Student: The target is a serine/threonine protein kinase from Paenibacillus: MDIQELLKGASLIGKGKQGRVYKLASDRCIKIYSDELHAQMEYKSYCLAESSSVIPKLYEAGPNYLIMELVQGASLDHYLKRKGTITRADTERIIFIIHEMMRLGFTRIDAALFHIFIEEDQPSGKVIDLVHAYTKKYRIPLVMFKGLSNYHVLNQFLTHVKALDLELYQMWCSYLMARSERYGKLQVFDE

The starting minibinder is: MSVKEALKLAKKIVKALKKLAKEGLIPSPDEDGGQDNPFLILRSAFIWKYGASEAYLDFDDILDE

Predicted complex (target, then binder):
């Protein structure tokens, strides 16, 4: 694969510590990793994961790159910035992603808001960045919660979760109540 | 304290915790110690204090070393 030729005319759409992402087509992107180990780890995650509507399709893997589906829709952080609130329907989509992560056997049940993608006309969203999907044991989505807290919708989200999935709500709340001083005053948990 | 200063301290603390984990005195960073795993307690503190950016990725890199 001649990566230099593929990158001619490709626009950079993401950059971070782990590497760069370029758009190849309307439905395809290439992620080029700074560390080949991370490319291998994410490739292994795609191999371990069964097919699911919440996981991008993987088209090709190389030593320091993956070619995958370019996820459509807005990232959750951009979505919440525009909308200013989180609805029951939004929460259903997020809960579905969480349950699919569990069904797929992920040990990392978490994602940053900029790695979660929502389309209003779709019943499910998608999640990206699978480098640590099976190599970290993060059972509580703390990064997601912090993101929701930054947009002032965490209490609203947890209220919807309580109505939609009581078991998941109870699991998350037992963790959050044990550490309530660190997370500020959550209005869902009566004092 | 700046996030850079906190990460320098975290690196020293994680190194010490890894020595204790190798001796079996605490769970390893990859083990399921539940809510009591010292690595996860420290990680959660970093996420809530500094997680407005990708600072949690820098902390996770420290765990991987």
């Amino acid at each position: 694969m001649d990566i230099q030729e593929l990158l001619k005319g490709a626009s950079l759409i993401g950059k971070g510590k782990q590497g760069r992402v370029y758009k190849l087509a309307s439905d395809r992107c290439i992620k080029i990793y700074s560390d080949e180990l991370h490319a291998q780890m994410e490739y292994k995650s795609y191999c371990l994961a069964e097919s699911s509507s919440v996981i991008p399709k993987l088209y090709e893997a190389g030593p320091n790159y993956l070619i995958m589906e370019l996820v459509q829709g807005a990232s959750l952080d951009h979505y919440l910035k525009r909308k200013g609130t989180i609805t029951r329907a939004d929460t259903e989509r997020i809960i579905f992603i969480i349950h699919e992560m569990m069904r797929l056997g992920f040990t990392r049940i978490d994602a940053a808001l900029f790695h979660i993608f929502i389309e209003e006309d779709q019943p499910s969203g998608k999640v990206i960045d699978l480098v640590h999907a099976y190599t970290k044991k993060y059972r509580i989505p703390l990064v997601m919660f912090k993101g929701l807290s930054n947009y002032h919708v965490l209490n609203q989200f947890l209220t919807h979760v309580k109505a939609l999935d009581l078991e998941l709500y109870q699991m998350w709340c037992s963790y959050l109540m044990a550490r309530s001083e660190r997370y500020g005053k959550l209005q869902v948990f009566d004092e | 304290m700046s996030v850079k200063e906190a990460l320098k301290l975290a690196k020293k603390i994680v190194k010490a915790l890894k020595k204790l984990a190798k001796e079996g005195l605490i769970p390893s960073p990859d083990e399921d110690g539940g809510q009591d795993n010292p690595f996860l307690i420290l990680r959660s503190a970093f996420i809530w204090k500094y997680g407005a950016s990708e600072a949690y990725l820098d902390f996770d890199d420290i765990l991987d070393e």

All structures and outcomes here are model predictions, so experiments might show something different.

Round 1 is D32Q+W48Y+E54L. What happens?

Tutor: Binder D32 forms a salt bridge with target R139, W48 lies against target F145, K146 and S149, and E54 has no lasting contact. The variant scores far below the start, with no reliable placement. Shrinking the tryptophan may cost packing, though the mutations aren't separated.

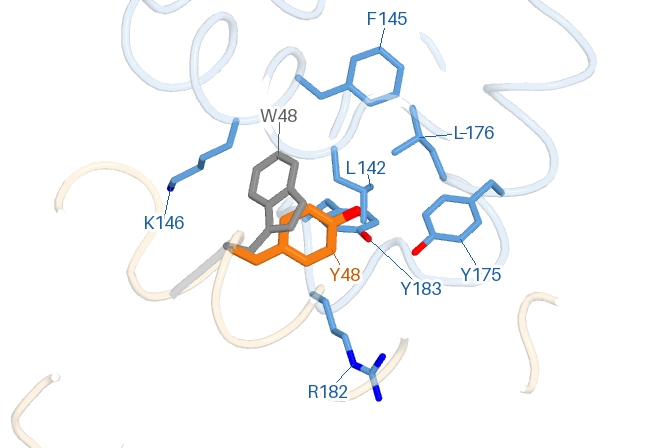
W48Y overlaid on the earlier pose, with the old side chain gray, the new one orange and target residues, including F145 and K146, blue. Each close-up shows one of several predicted models, with close polar atoms joined by dashes; the text goes by what most predictions agree on, which may be fewer bonds.

Student: And round 2, R43A+L57Y+D58Y?

Tutor: Binder R43 hydrogen-bonds to target Y138, D58 pairs with target K17, and L57 has no regular partner. This is predicted to be strongly deleterious and leaves the pose uncertain, plausibly because those polar links disappear.

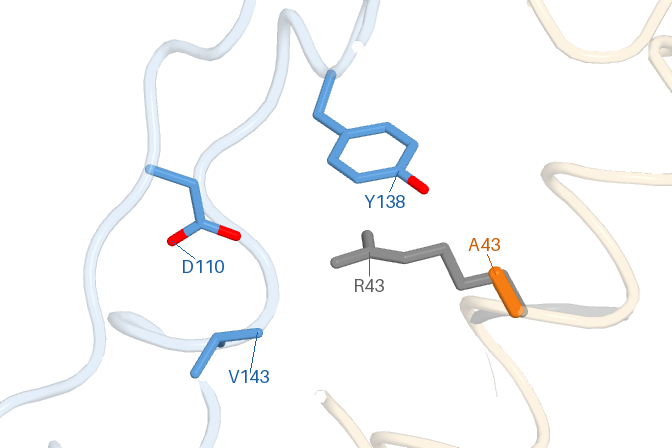
R43A overlaid on the earlier pose, near target D110 and Y138.

Student: Round 3 is D30Q+E54V+D61Q.

Tutor: Binder D30 grazes target K137, E54 is free, and D61 pairs with target K17. The variant comes out far behind in the prediction, without a dependable pose. Removing acids near target lysines may weaken the attraction.

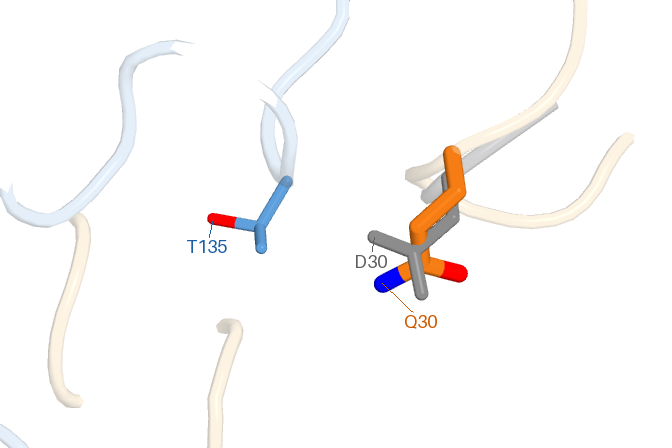
D30Q overlaid on the earlier pose, beside target T135.

Student: What about S44A+A45E in round 4?

Tutor: Both sit in binder helix 2, where S44 brushes target L142 and Y183 and A45 has no partner. The pair is predicted to be beneficial and gives the new parent sequence. E45 forms a salt bridge with target R179, a likely contributor, while A44 skims target L142 and Y175. Binder E54 also gains a hydrogen bond to the target's K17 backbone.

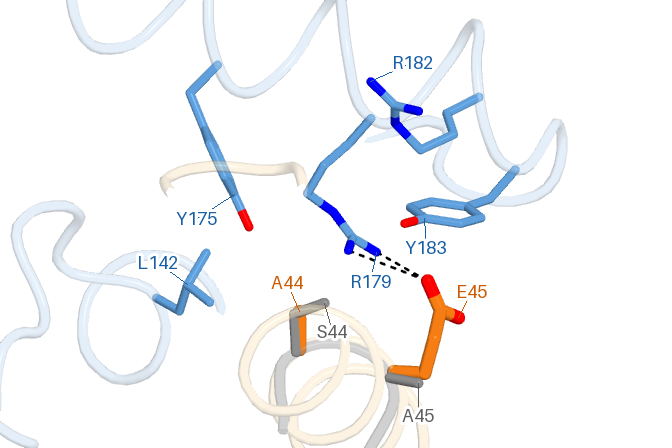
S44A+A45E with target L142, Y175 and R179.

Student: Round 5 brings A44D+L57E.

Tutor: Binder A44 has those light contacts, and L57 now rests on target Q18. The result is predicted to be neutral, so the parent sequence stays. D44 meets target L142 and bonds with Y175 and R179, but E57 approaches the target's like-charged D129, and binder E54 loses its hydrogen bond. Gains and losses may cancel.

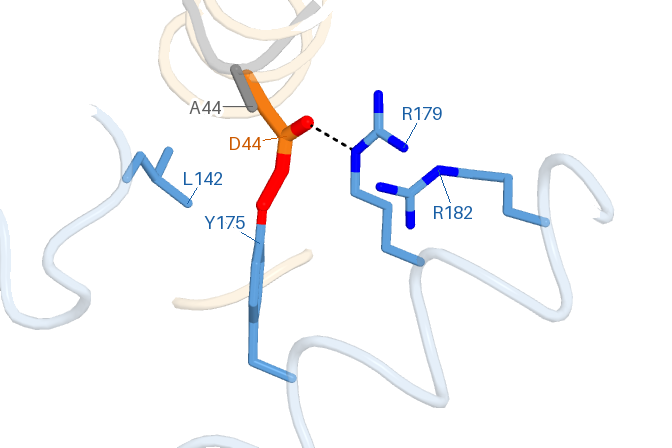
A44D with target L142, Y175 and R179.

Student: How does round 6, D30N+K49E+S53D, fare?

Tutor: Binder D30 grazes target T135 and K137, S53 grazes target F114, and K49 is free. It scores above the parent sequence and replaces it. N30 adds a faint contact with target K136, and binder D32 stops packing against target R139, which hardly explains the gain. Extra negative charge may suit this basic surface.

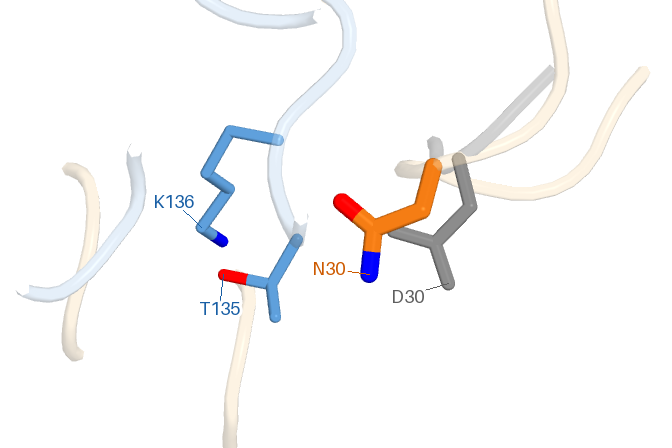
D30N beside target T135 and K136.

Student: Round 7 is R43I+L57K+D61Y.

Tutor: Binder R43 bonds to target Y138, while L57 and D61 both engage target K17. This comes out far behind in the prediction, with no trustworthy pose. Losing the arginine could be responsible, as could making the surroundings of K17 more positive.

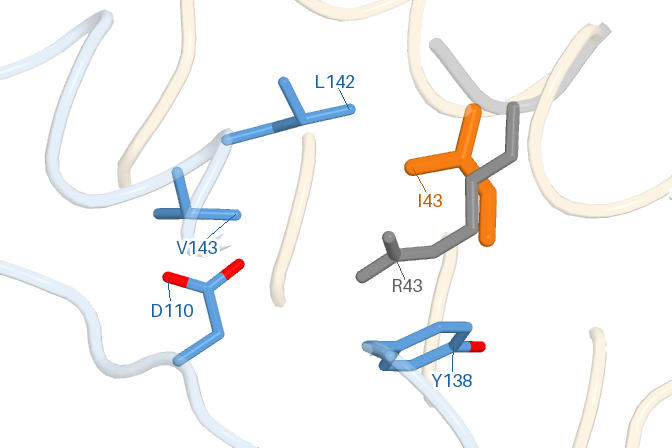
R43I near target D110 and Y138.

Student: And Q35E+Y56P in round 8?

Tutor: Binder loop residue Q35 lies against target Y175, and Y56, in helix 3, against target A112 and V143. The variant comes out ahead in the prediction and becomes the parent sequence. E35 keeps Y175 and P56 keeps V143. Binder R43 now pairs with target D110, the G51 backbone hydrogen-bonds to target N150, and L57 reaches target F114, although W48 leaves target S149. Proline's rigid ring may reseat helix 3, but neither mutation is tested alone.

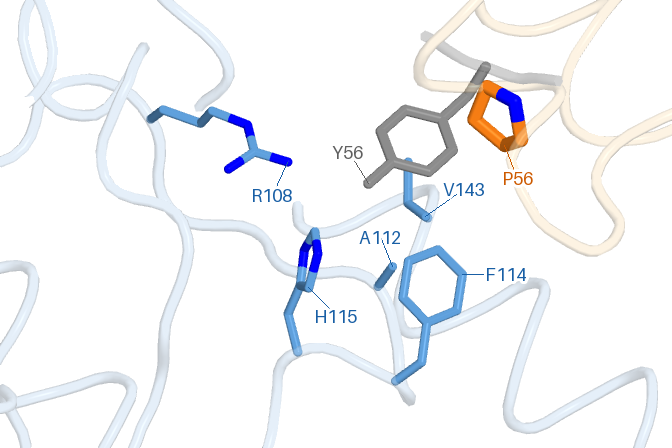
Y56P with target A112, F114 and V143.

Student: What does E45Y+G51Y do in round 9?

Tutor: Binder E45 by now only brushes target R179 and Y183, while G51 bonds to target N150. It scores far below the parent sequence, and its placement is unresolved. A bulky ring may not fit the glycine's loop.

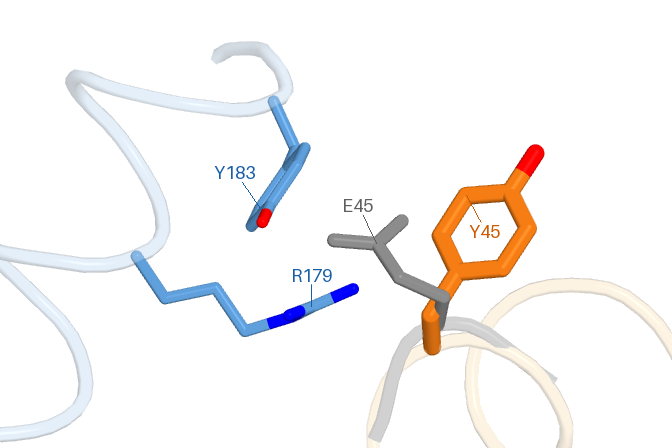
E45Y overlaid on the earlier pose, near target R179 and Y183.

Student: Round 10 is D53E+L63R+D64F.

Tutor: Binder D53 skims target F114, L63 skims target K136 and Y138, and D64 pairs with K136. The combination is predicted to be strongly deleterious. The binder shifts: E53 is free, R63 meets target K15 and F114, and F64 nestles among target I13, G14, V21 and I128. These apparently cannot replace the lost salt bridge and the former contacts of binder G51, P56 and L57.

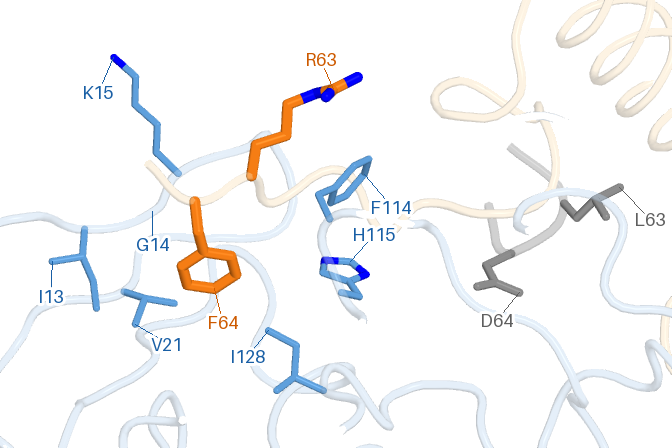
L63R+D64F near target I13, K15 and F114, with the old binder overlaid on the new pose.

Student: And round 11, E45I+G51N?

Tutor: Again, binder E45 sits lightly by target R179 and Y183, and G51 bonds to target N150. The prediction puts this far behind. I45 leans on target Y183 and N51 on target K146, but the N150 bond goes, and binder L57 leaves target F114. The loop may need glycine's backbone freedom.

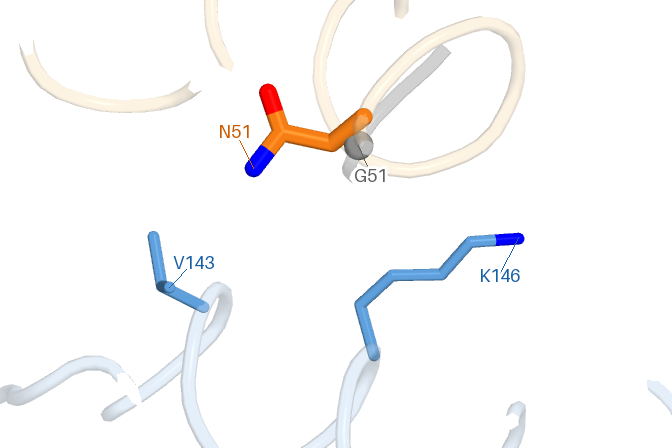
G51N with target V143 and K146.

Student: Round 12 tries W48L+D61N+D64K.

Tutor: Binder W48 fits against target F145, K146 and R179, D61 grazes target K17, and D64 pairs with target K136. The variant scores far below the parent sequence and lacks a reliable pose. Leucine probably underfills the site, and K64 may repel K136.

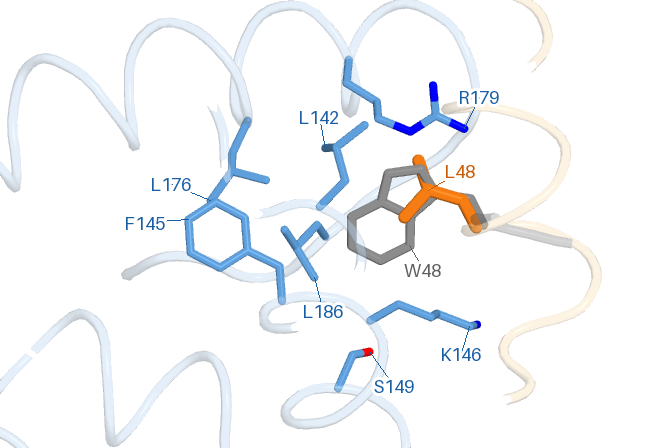
W48L overlaid on the earlier pose, among target F145, K146 and R179.

Student: What about W48Q+E54Q in round 13?

Tutor: Besides that packing, binder W48 has a backbone hydrogen bond to target K146, while E54 merely brushes target F114. This is predicted to be highly deleterious. Q48 keeps the bond but loses the packing, and Q54 still brushes F114, which suggests that the large ring matters.

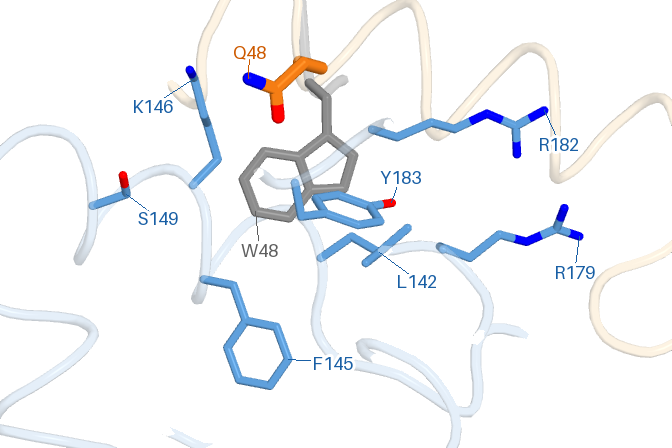
W48Q with target F145, K146 and R179.

Student: Round 14 is D32N+D61R.

Tutor: Binder D32 and D61 make only glancing contact with target K137 and K17, respectively. It scores level with the parent sequence, which is kept. N32 is free, R61 lies against K17 despite their like charges, and binder N30 bonds to the target's T135 backbone. Neither acid seems essential here.

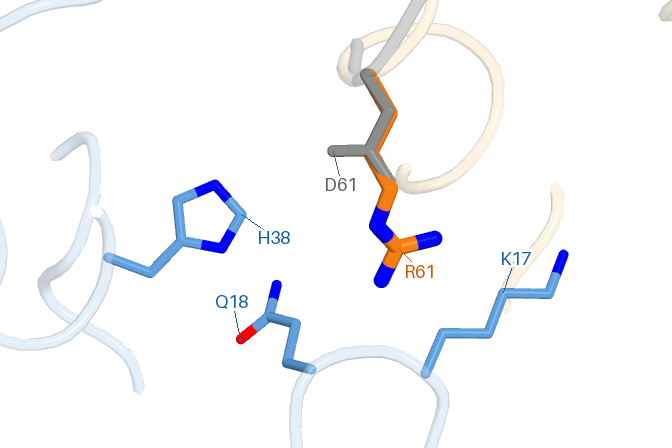
D61R beside target K17 and Q18.

Student: And D32W+G51D in round 15?

Tutor: Binder D32 skims target K137, and G51 bonds to target N150. This comes out far behind in the prediction. W32 finds no partner, D51 only grazes N150, and packing against target Y175 and F114 is lost. Replacing glycine is the likelier cause, although tryptophan's bulk may contribute.

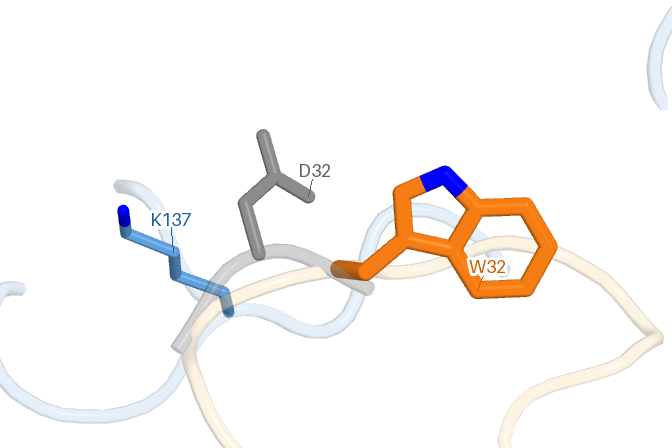
D32W near target K137.

Student: Round 16 combines W48N+G51Q+D60Y.

Tutor: Binder W48 covers target F145, K146 and R179, while G51 and D60 hydrogen-bond to target N150 and Y138, respectively. The variant scores far below the parent sequence, with no settled pose, probably because several anchors change at once.

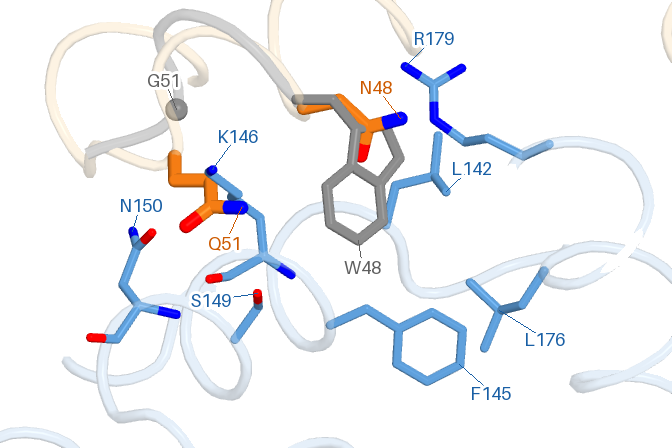
W48N+G51Q overlaid on the earlier pose, near target F145, K146 and N150.

Student: How about round 17, D32A+R43M+L63K?

Tutor: Binder R43 pairs with target D110 and rests on Y138. D32 brushes target K137, and L63 target K136 and Y138. The set is predicted to be strongly deleterious, leaving the placement uncertain. Methionine is long but uncharged, so it presumably cannot stand in for arginine.

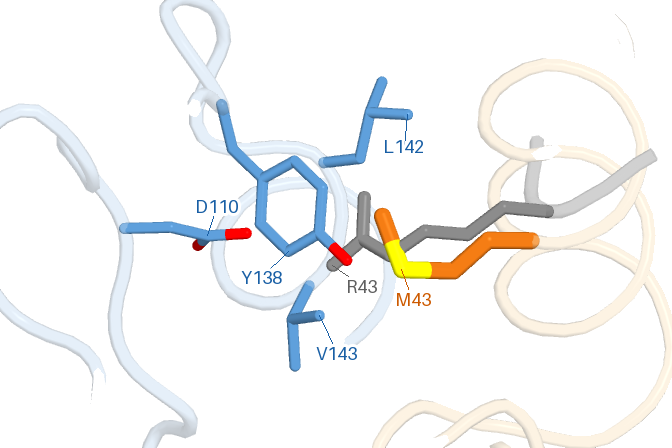
R43M overlaid on the earlier pose, by target D110 and Y138.

Student: Round 18 is E35I+E45A+E49K.

Tutor: Binder E35 lies on target Y175, E45 skims target R179 and Y183, and E49 is free. The prediction places this far behind. I35 meets target A178, R179, R182 and Y183, A45 grazes R179, and K49 stays free, but binder R43 loses its salt bridge to target D110. That loss and the reduced negative charge may outweigh the added packing.

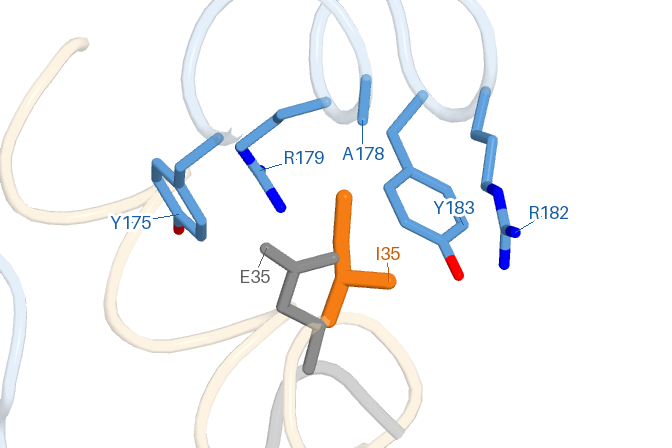
E35I with target Y175, R179 and Y183.

Student: Which design is best overall?

Tutor: The round 8 design, carrying D30N+Q35E+S44A+A45E+K49E+S53D+Y56P, scores far above the start and has a confidently predicted interface. Its sequence is: MSVKEALKLAKKIVKALKKLAKEGLIPSPNEDGGEDNPFLILRAEFIWEYGADEAPLDFDDILDE

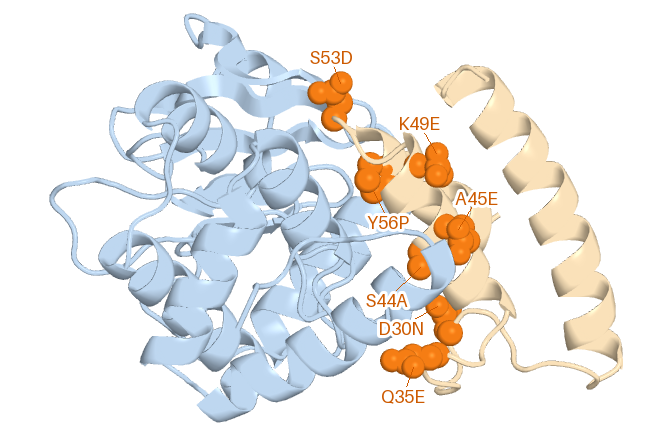
The final complex, with the target pale blue, the binder pale orange and side chains that differ from the start as orange spheres.

Student: So what does this target want from a binder?

Tutor: In binder helix 2, the predictions favor tryptophan at 48 against target F145, K146 and R179, and arginine at 43 against target D110 and Y138. Hydrophobic L40 and I47, never varied, cover target Y138 and L142. The following loop favors glycine at 51, whose backbone bonds to target N150.

In binder helix 3, nonpolar P56 and L57 meet target V143 and F114, while acidic D58, D60 and D64 engage target K17, Y138 and K136. Binder E35 rests on target Y175, and binder positions 32 and 61 tolerate some change.

The predictions argue against replacing binder R43, W48 or G51, stripping away many acids, or trading salt bridges for extra hydrophobic contact. Because the mutations come in groups, each of these preferences remains an inference.